Client: The target is bacteriophage lambda head decoration protein D, with this sequence: MSYERSTTIFGKEKTILELAEELFQNTTVKVKASDVPIENGKRILKAGTILSKEGKKVNDSSAYGVVYRDVNLTYSNVTETVLVTIFGFVKEAALPVAPSAEAKAAMKMIMFV

The starting minibinder is: DEEELERMLEALLAAAEDPDSDRARPARLMLRQLRRFRRRAKRSSSKERRKFRRIFKWFKKIVKDMLQ

The predicted pose of the binder on its target:
Amino acid sequence: MSYERSTTIFGKEKTILELAEELFQNTTVKVKASDVPIENGKRILKAGTILSKEGKKVNDSSAYGVVYRDVNLTYSNVTETVLVTIFGFVKEAALPVAPSAEAKAAMKMIMFV
Amino acid sequence: DEEELERMLEALLAAAEDPDSDRARPARLMLRQLRRFRRRAKRSSSKERRKFRRIFKWFKKIVKDMLQ
């Protein structure tokens, strides 16, 4: 089973990071593919989705970081390792869901601009 | 700028050396990132100076909030 790869990205990468493409820190979070719903025939974990350490979509004080890039999980039925930004400068308007005050407070090393 | 950056590095190092603090691991991360920033800023052109000043301003805020 193949996953969609980011080989089609041109120029600067489409990311939620602002100002400094090299000044960020990612880590890995395990995400159960079945926890991401199918929409329009695809199972896409959108860049900027706020995750807990357990890999759940959250928007509260359990927030750990934001998904680094869109991840196509359409053909996965297992737990996948997903890149999550835990330090950086993130454009708030680019997130699929606006972060709550509680989520921002939990993600102390992310500056929402 | 360089004096303030050095003070930030010293504060981060002190926090990183405190094994009982919830801030030790985040401080080590920030110390690494701030050192990378300094190396990159030393090689920057005059065209990049405004960008590096803006990034430094954001670093200051993150470090201040983290160490409080």

Consultant: All structures and binding effects here are predicted by computation, and none is measured.

Client: What does Q33D/F59P do? The binder's Gln33, in helix 2, rests on target Phe87, and its Phe59, in helix 3, on target Leu23 and Phe87.

Consultant: The pair is predicted to be harmful, and no reliable pose emerges. Proline probably disrupts the helix, while aspartate puts charge against an aromatic ring.

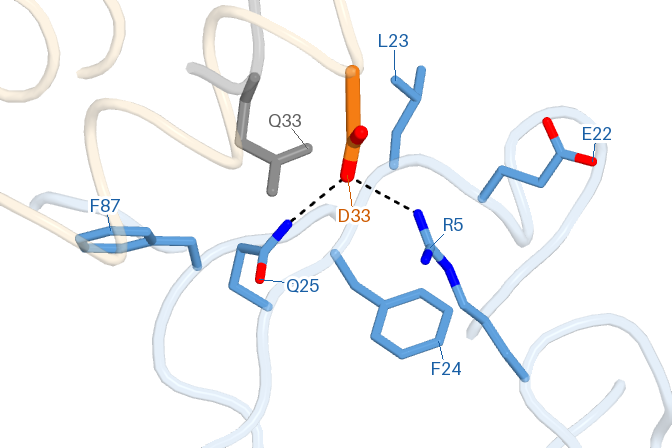
Q33D near target Leu23 and Phe87, with the old side chain gray, the new one orange and target residues blue. Dashes in these pictures mark polar contacts in a single prediction; the discussion ignores those that don't recur across predictions.

Client: And K51R? Lys51, in helix 3, only grazes target Leu19.

Consultant: It is predicted to be harmless, though the pose is uncertain. The swap keeps the positive charge but brings no advantage, so the baseline stays.

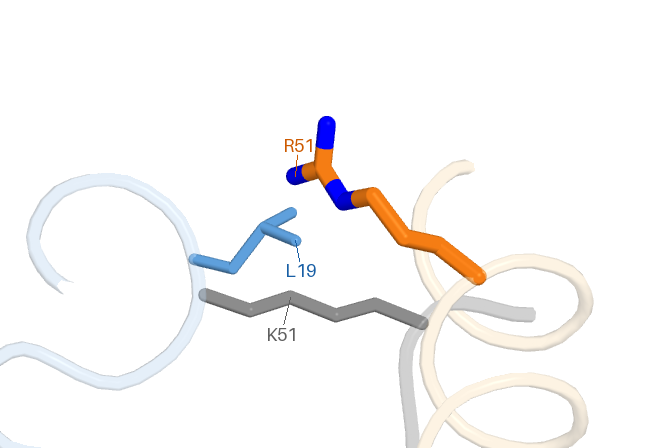
K51R beside target Leu19.

Client: What about M30Q/F59N/K61V? Met30 lies against target Phe87 and Met109, Phe59 against Leu23 and Phe87, and Lys61 against Met111.

Consultant: Computed binding goes down, with no trustworthy pose. Two hydrophobic side chains become polar amides, which likely suit this greasy patch poorly.

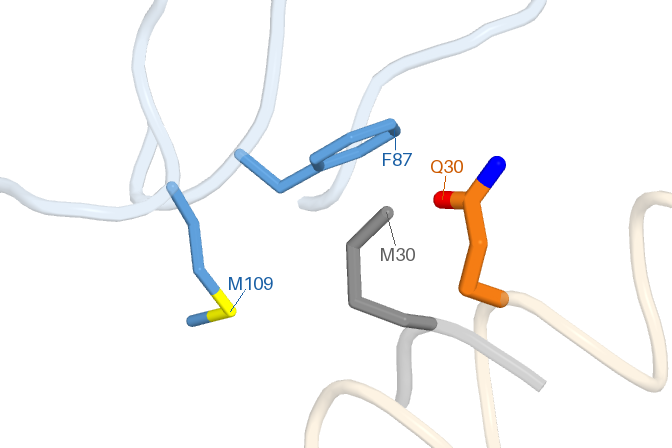
M30Q, laid onto the earlier pose, with target Phe87 and Met109.

Client: How does L29R/K51R/I55H fare? Leu29 touches target Gln25, Ile86, Phe87 and Met109. Ile55 touches target Leu19, which Lys51 skims.

Consultant: That is a predicted loss, and its placement is unclear. K51R alone is neutral, so suspicion falls on the charged and polar replacements for Leu29 and Ile55.

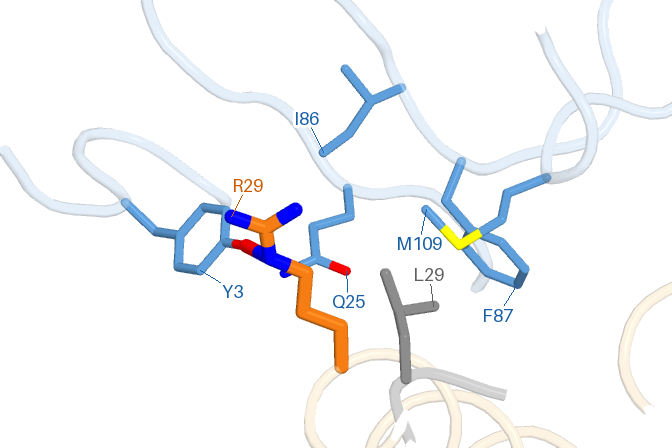
L29R among target Gln25, Ile86, Phe87 and Met109.

Client: Take P26E/M30R/Q33R, all in helix 2. Pro26 meets target Met109, Gln33 meets Phe87, and Met30 meets both.

Consultant: This variant is predicted to bind more weakly and has no dependable pose. Burying new charges against nonpolar side chains is probably costly.

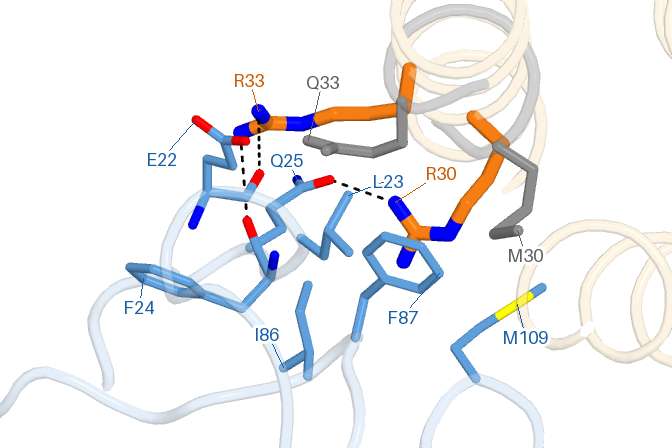
Q33R and M30R near target Leu23, Phe87 and Met109.

Client: And M30Q/I62F? Met30 covers target Phe87 and Met109, while Ile62, in helix 3, contacts target Phe89, Met109 and Met111.

Consultant: Computed binding falls, and the pose is unresolved. Glutamine may be too polar or phenylalanine too bulky; the two can't be separated.

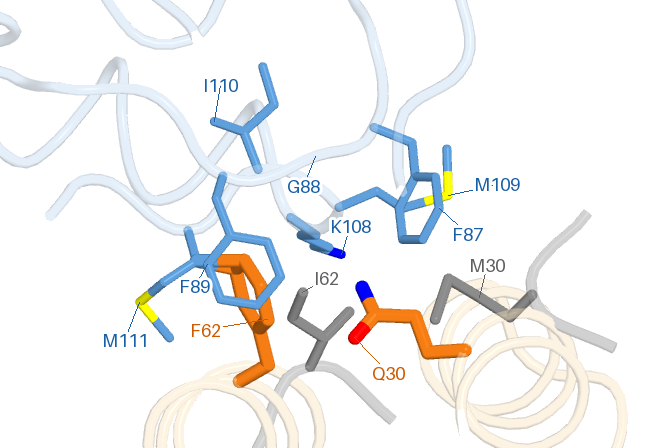
I62F and M30Q with target Phe87, Phe89, Met109 and Met111.

Client: What happens with R23S/P26A? The binder's Arg23 has no lasting contact, and Pro26 sits on target Met109.

Consultant: It is a predicted gain and becomes the baseline. The binder shifts: Ala26 forms a backbone hydrogen bond to target Gln25 and packs against Phe87 and Met109, which Ser23 brushes. Binder Asp22 now hydrogen-bonds to target Gln25 and Tyr64 and touches Ile86. Binder Leu29 and Met30 leave target Met109, and Leu29 also leaves Gln25. Removing proline frees a backbone NH, which may help, though neither swap is isolated.

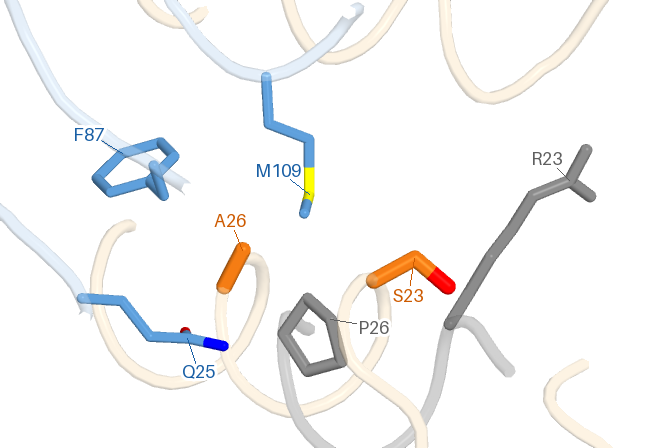
P26A and R23S with target Gln25, Phe87 and Met109, the old binder laid onto the new pose.

Client: From there, what of I55M/D65I? Ile55 now leans on target Leu23, and Asp65, in helix 3, just reaches target Lys108.

Consultant: Together they are predicted to be harmful, with no firm pose. Methionine may fit less snugly, or isoleucine may suit the lysine's surroundings poorly.

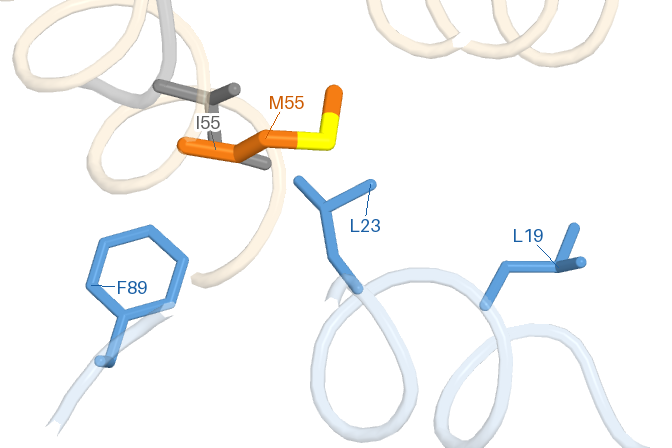
I55M near target Leu19, Leu23 and Phe89.

Client: And W58N? Trp58, in helix 3, spans target Phe89, Met111 and Val113.

Consultant: The predicted loss is large, and the binder finds no convincing placement. A small polar amide presumably cannot cover these hydrophobic strand residues as an aromatic ring does.

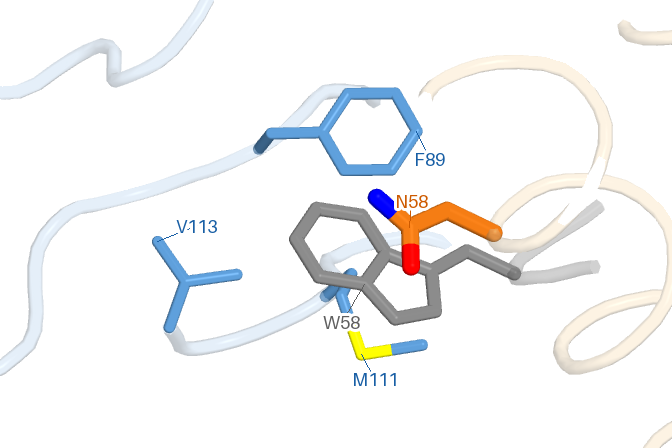
W58N facing target Phe89, Met111 and Val113.

Client: What does R25E/L29V do? The binder's Arg25 touches target Gln25, and Leu29 touches target Phe87.

Consultant: Computed binding hardly changes, so the baseline stands. The pose moves, leaving Glu25 without a steady partner and Val29 against target Gln25 and Met109. Binder Met30 regains target Met109, and Gln33 engages target Gln25 and Phe87, but Asp22 loses its hydrogen bonds and packing. These trades seem to cancel.

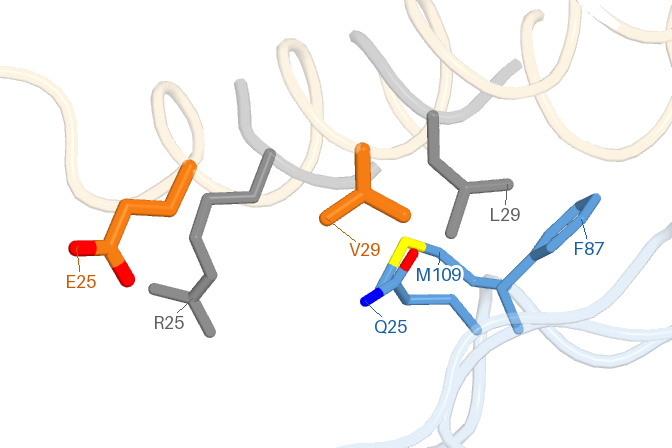
L29V and R25E with target Gln25, Phe87 and Met109, the old binder laid onto the new pose.

Client: How about D65R? Asp65 makes only glancing contact with target Lys108.

Consultant: Computed binding goes up, and the swap is carried forward. Arg65 lies along target Lys108 and hydrogen-bonds to the backbone of Lys108 and Ile110. Its reach and hydrogen-bond donors probably let it engage carbonyl oxygens that aspartate cannot, despite the nearby positive charge.

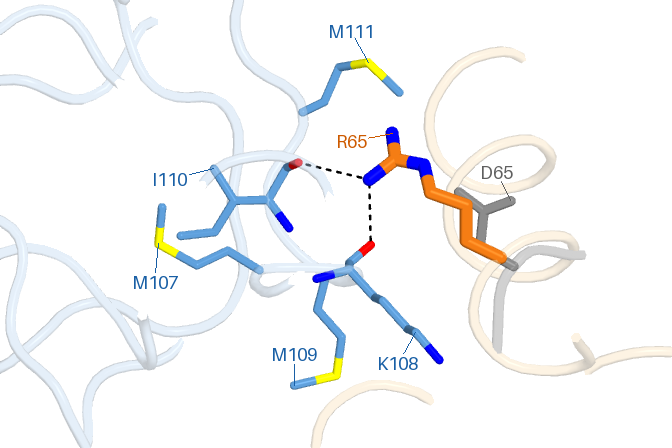
D65R beside target Lys108, Met109 and Ile110.

Client: And K51R on this baseline, where Lys51 forms a salt bridge with target Glu21?

Consultant: It is predicted to be harmless but is not kept. Arg51 gives up the bridge and just brushes target Ile16, suggesting the bridge contributes little here.

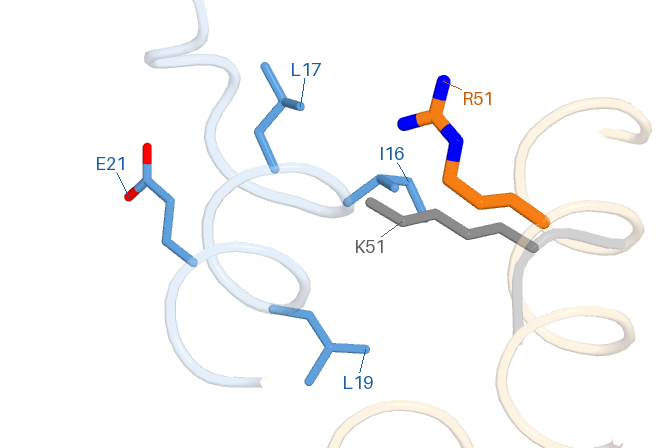
K51R near target Ile16 and Glu21.

Client: What about Q33Y/W58F/F59L? Gln33 touches target Leu23, Trp58 covers Leu19, Phe89, Met111 and Val113, and Phe59 meets Phe89.

Consultant: This variant is predicted to bind more tightly and takes over as the baseline. Tyr33 spreads across target Ala20, Glu22 and Leu23, Phe58 keeps the tryptophan's partners, and Leu59 touches Leu23 and Phe89. Binder Arg54 reaches target Leu19, Ile55 trades target Leu23 for Ala20 and Phe89, and Ile62 loses target Phe87. Smaller side chains may let helix 3 settle while tyrosine adds coverage, but no swap earns individual credit.

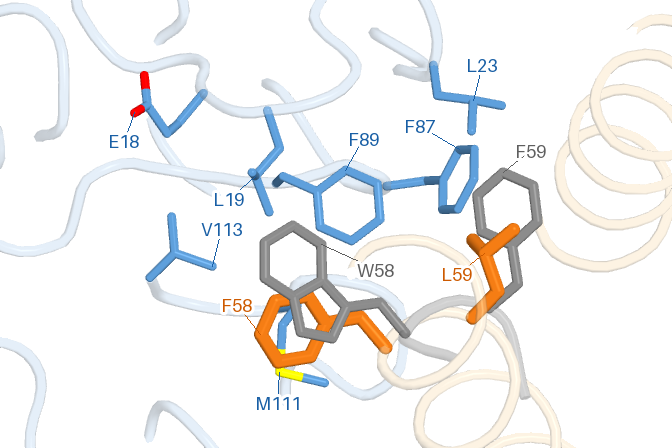
W58F and F59L with target Leu19, Leu23, Phe89, Met111 and Val113.

Client: And D22M/R54I? The binder's Asp22 hydrogen-bonds to target Tyr64 and touches Ile86, and Arg54 lies on target Leu19.

Consultant: Computed binding goes down. Met22 keeps target Ile86 but loses the hydrogen bond, and the shorter Ile54 scarcely reaches Leu19. Either loss could be responsible.

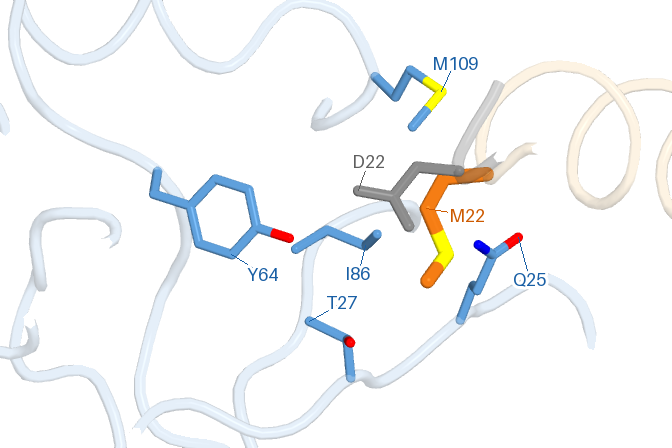
D22M near target Tyr64 and Ile86.

Client: Take R32Q/I62A/R65E. Arg32 has no stable partner, Ile62 sits on target Met109 and Met111, and Arg65 holds the backbone of target Lys108 and Ile110.

Consultant: It is predicted to bind far more weakly. Gln32 stays free, Ala62 only skims target Lys108 and Met111, and Glu65 grazes Lys108 without hydrogen bonds. Binder Lys61 also loses target Met111. Helix 3 likely suffers from losing both hydrophobic bulk and hydrogen-bond donors.

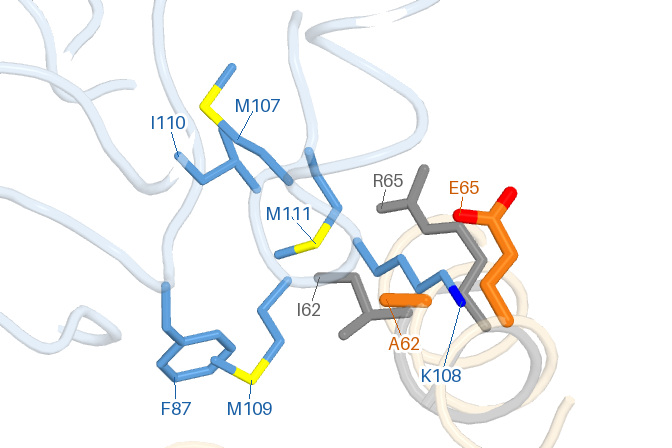
R65E and I62A with target Lys108, Met109, Ile110 and Met111.

Client: What does A26L/F58S do? Ala26 hydrogen-bonds to target Gln25 and touches Phe87 and Met109. Phe58 covers target Leu19, Phe89, Met111 and Val113.

Consultant: Computed binding drops steeply. Leu26 keeps the packing but loses the hydrogen bond, and Ser58 retains only target Phe89 and Met111, though binder Leu59 and Ile62 gain target Phe87. As with W58N, losing the ring is a likely cause, and Leu26 may contribute.

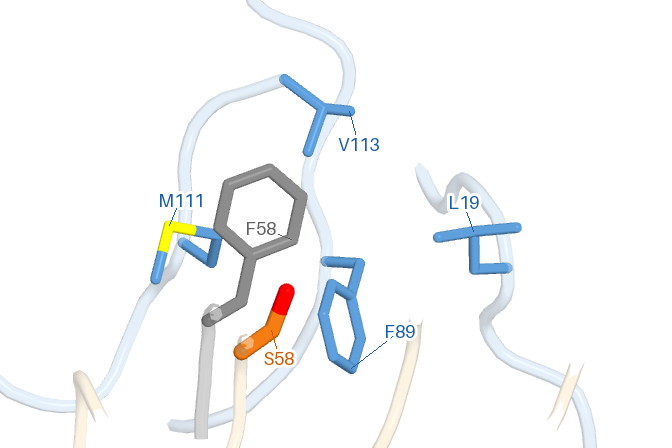
F58S facing target Leu19, Phe89, Met111 and Val113.

Client: And L29F/R32K? Leu29 contacts target Tyr3 and Phe87, while Arg32 has no steady contact.

Consultant: The pair is predicted to be harmful. Lys32 remains unengaged, and Phe29 touches target Leu23, Phe24, Gln25 and Phe87. Binder Arg25 gains a hydrogen bond to the backbone of target Asn26, and Ile62 gains Phe87. However, binder Phe58 loses target Leu19 and Leu59 loses Leu23, so the bulkier ring may be disturbing the fit of helix 3.

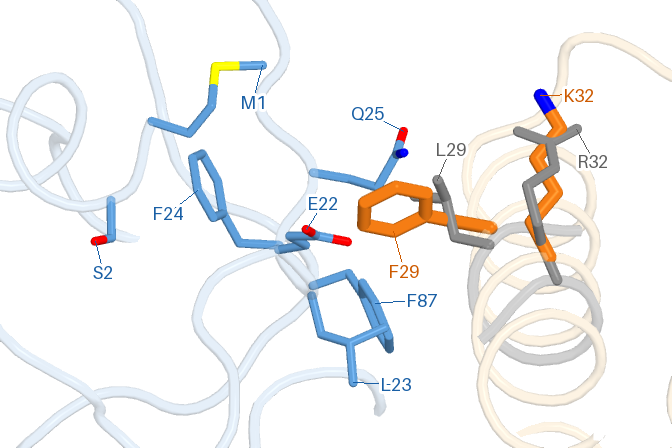
L29F and R32K near target Leu23, Phe24, Gln25 and Phe87.

Client: How does K51R/F58Y fare? Lys51 now only skims target Leu19, and Phe58 rests on Leu19, Phe89, Met111 and Val113.

Consultant: It is predicted to be helpful, and both swaps join the baseline. Arg51 forms a salt bridge with target Glu21, Tyr58 keeps the same partners, and binder Leu59 gains target Phe87. K51R alone is neutral on earlier baselines, which hints at tyrosine or the combination, but the contacts don't settle it.

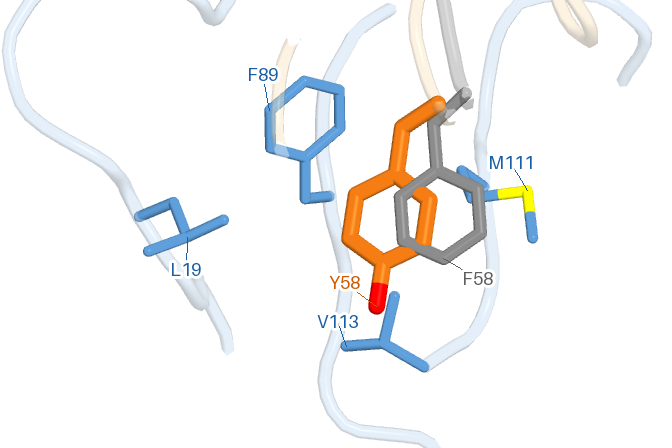
F58Y with target Leu19, Phe89, Met111 and Val113.

Client: What about D22E/L59M? Asp22 hydrogen-bonds to target Tyr64 and touches Ile86, and Leu59 lies against target Phe87 and Phe89.

Consultant: Computed binding is about level, so neither swap is kept. Glu22 retains both partners, packs against target Tyr64 and adds a backbone hydrogen bond to Gln25. Met59 only brushes target Leu23 and Phe89, and binder Ala26 loses target Gln25 and Met109. Gains and losses appear to balance.

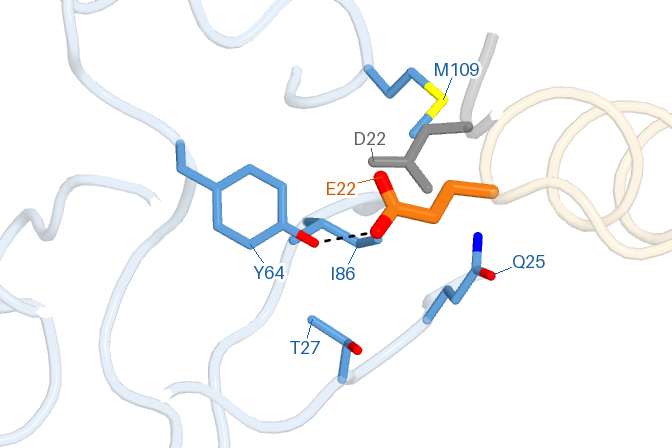
D22E near target Gln25, Tyr64 and Ile86.

Client: Which design is best overall?

Consultant: The one carrying R23S/P26A/Q33Y/K51R/W58Y/F59L/D65R. It is predicted to bind far more tightly than the start, with a confidently modelled interface. Its sequence is: DEEELERMLEALLAAAEDPDSDSARAARLMLRYLRRFRRRAKRSSSKERRRFRRIFKYLKKIVKRMLQ

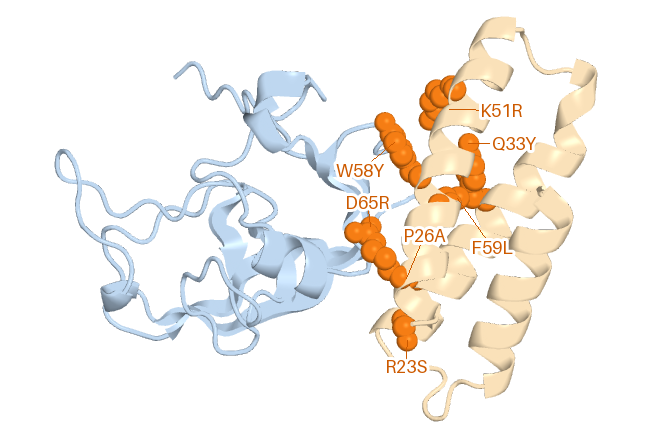
The final complex, with the target pale blue, the binder pale orange and side chains that differ from the start as orange spheres.

Client: So what does this target want from a binder?

Consultant: The predictions favor hydrophobic coverage of target Leu19, Phe87, Phe89, Met109 and Met111. On helix 3, that means an aromatic ring at binder position 58, flanked by aliphatic side chains at 55, 59 and 62. On helix 2, they favor alanine at 26, modest hydrophobic side chains at 29 and 30, and tyrosine at 33 over target Glu22 and Leu23.

Around that core, they favor Arg65 against the target backbone at Lys108 and Ile110, and an acidic residue at binder position 22 for target Tyr64. Binder Arg36 and Arg51 pair with target Glu22 and Glu21, though the value of those bridges is uncertain.

They disfavor small polar residues at binder position 58 most clearly. On evidence from combined swaps, they also argue against new charges or proline on the hydrophobic face, phenylalanine at 29, and either phenylalanine or alanine at 62.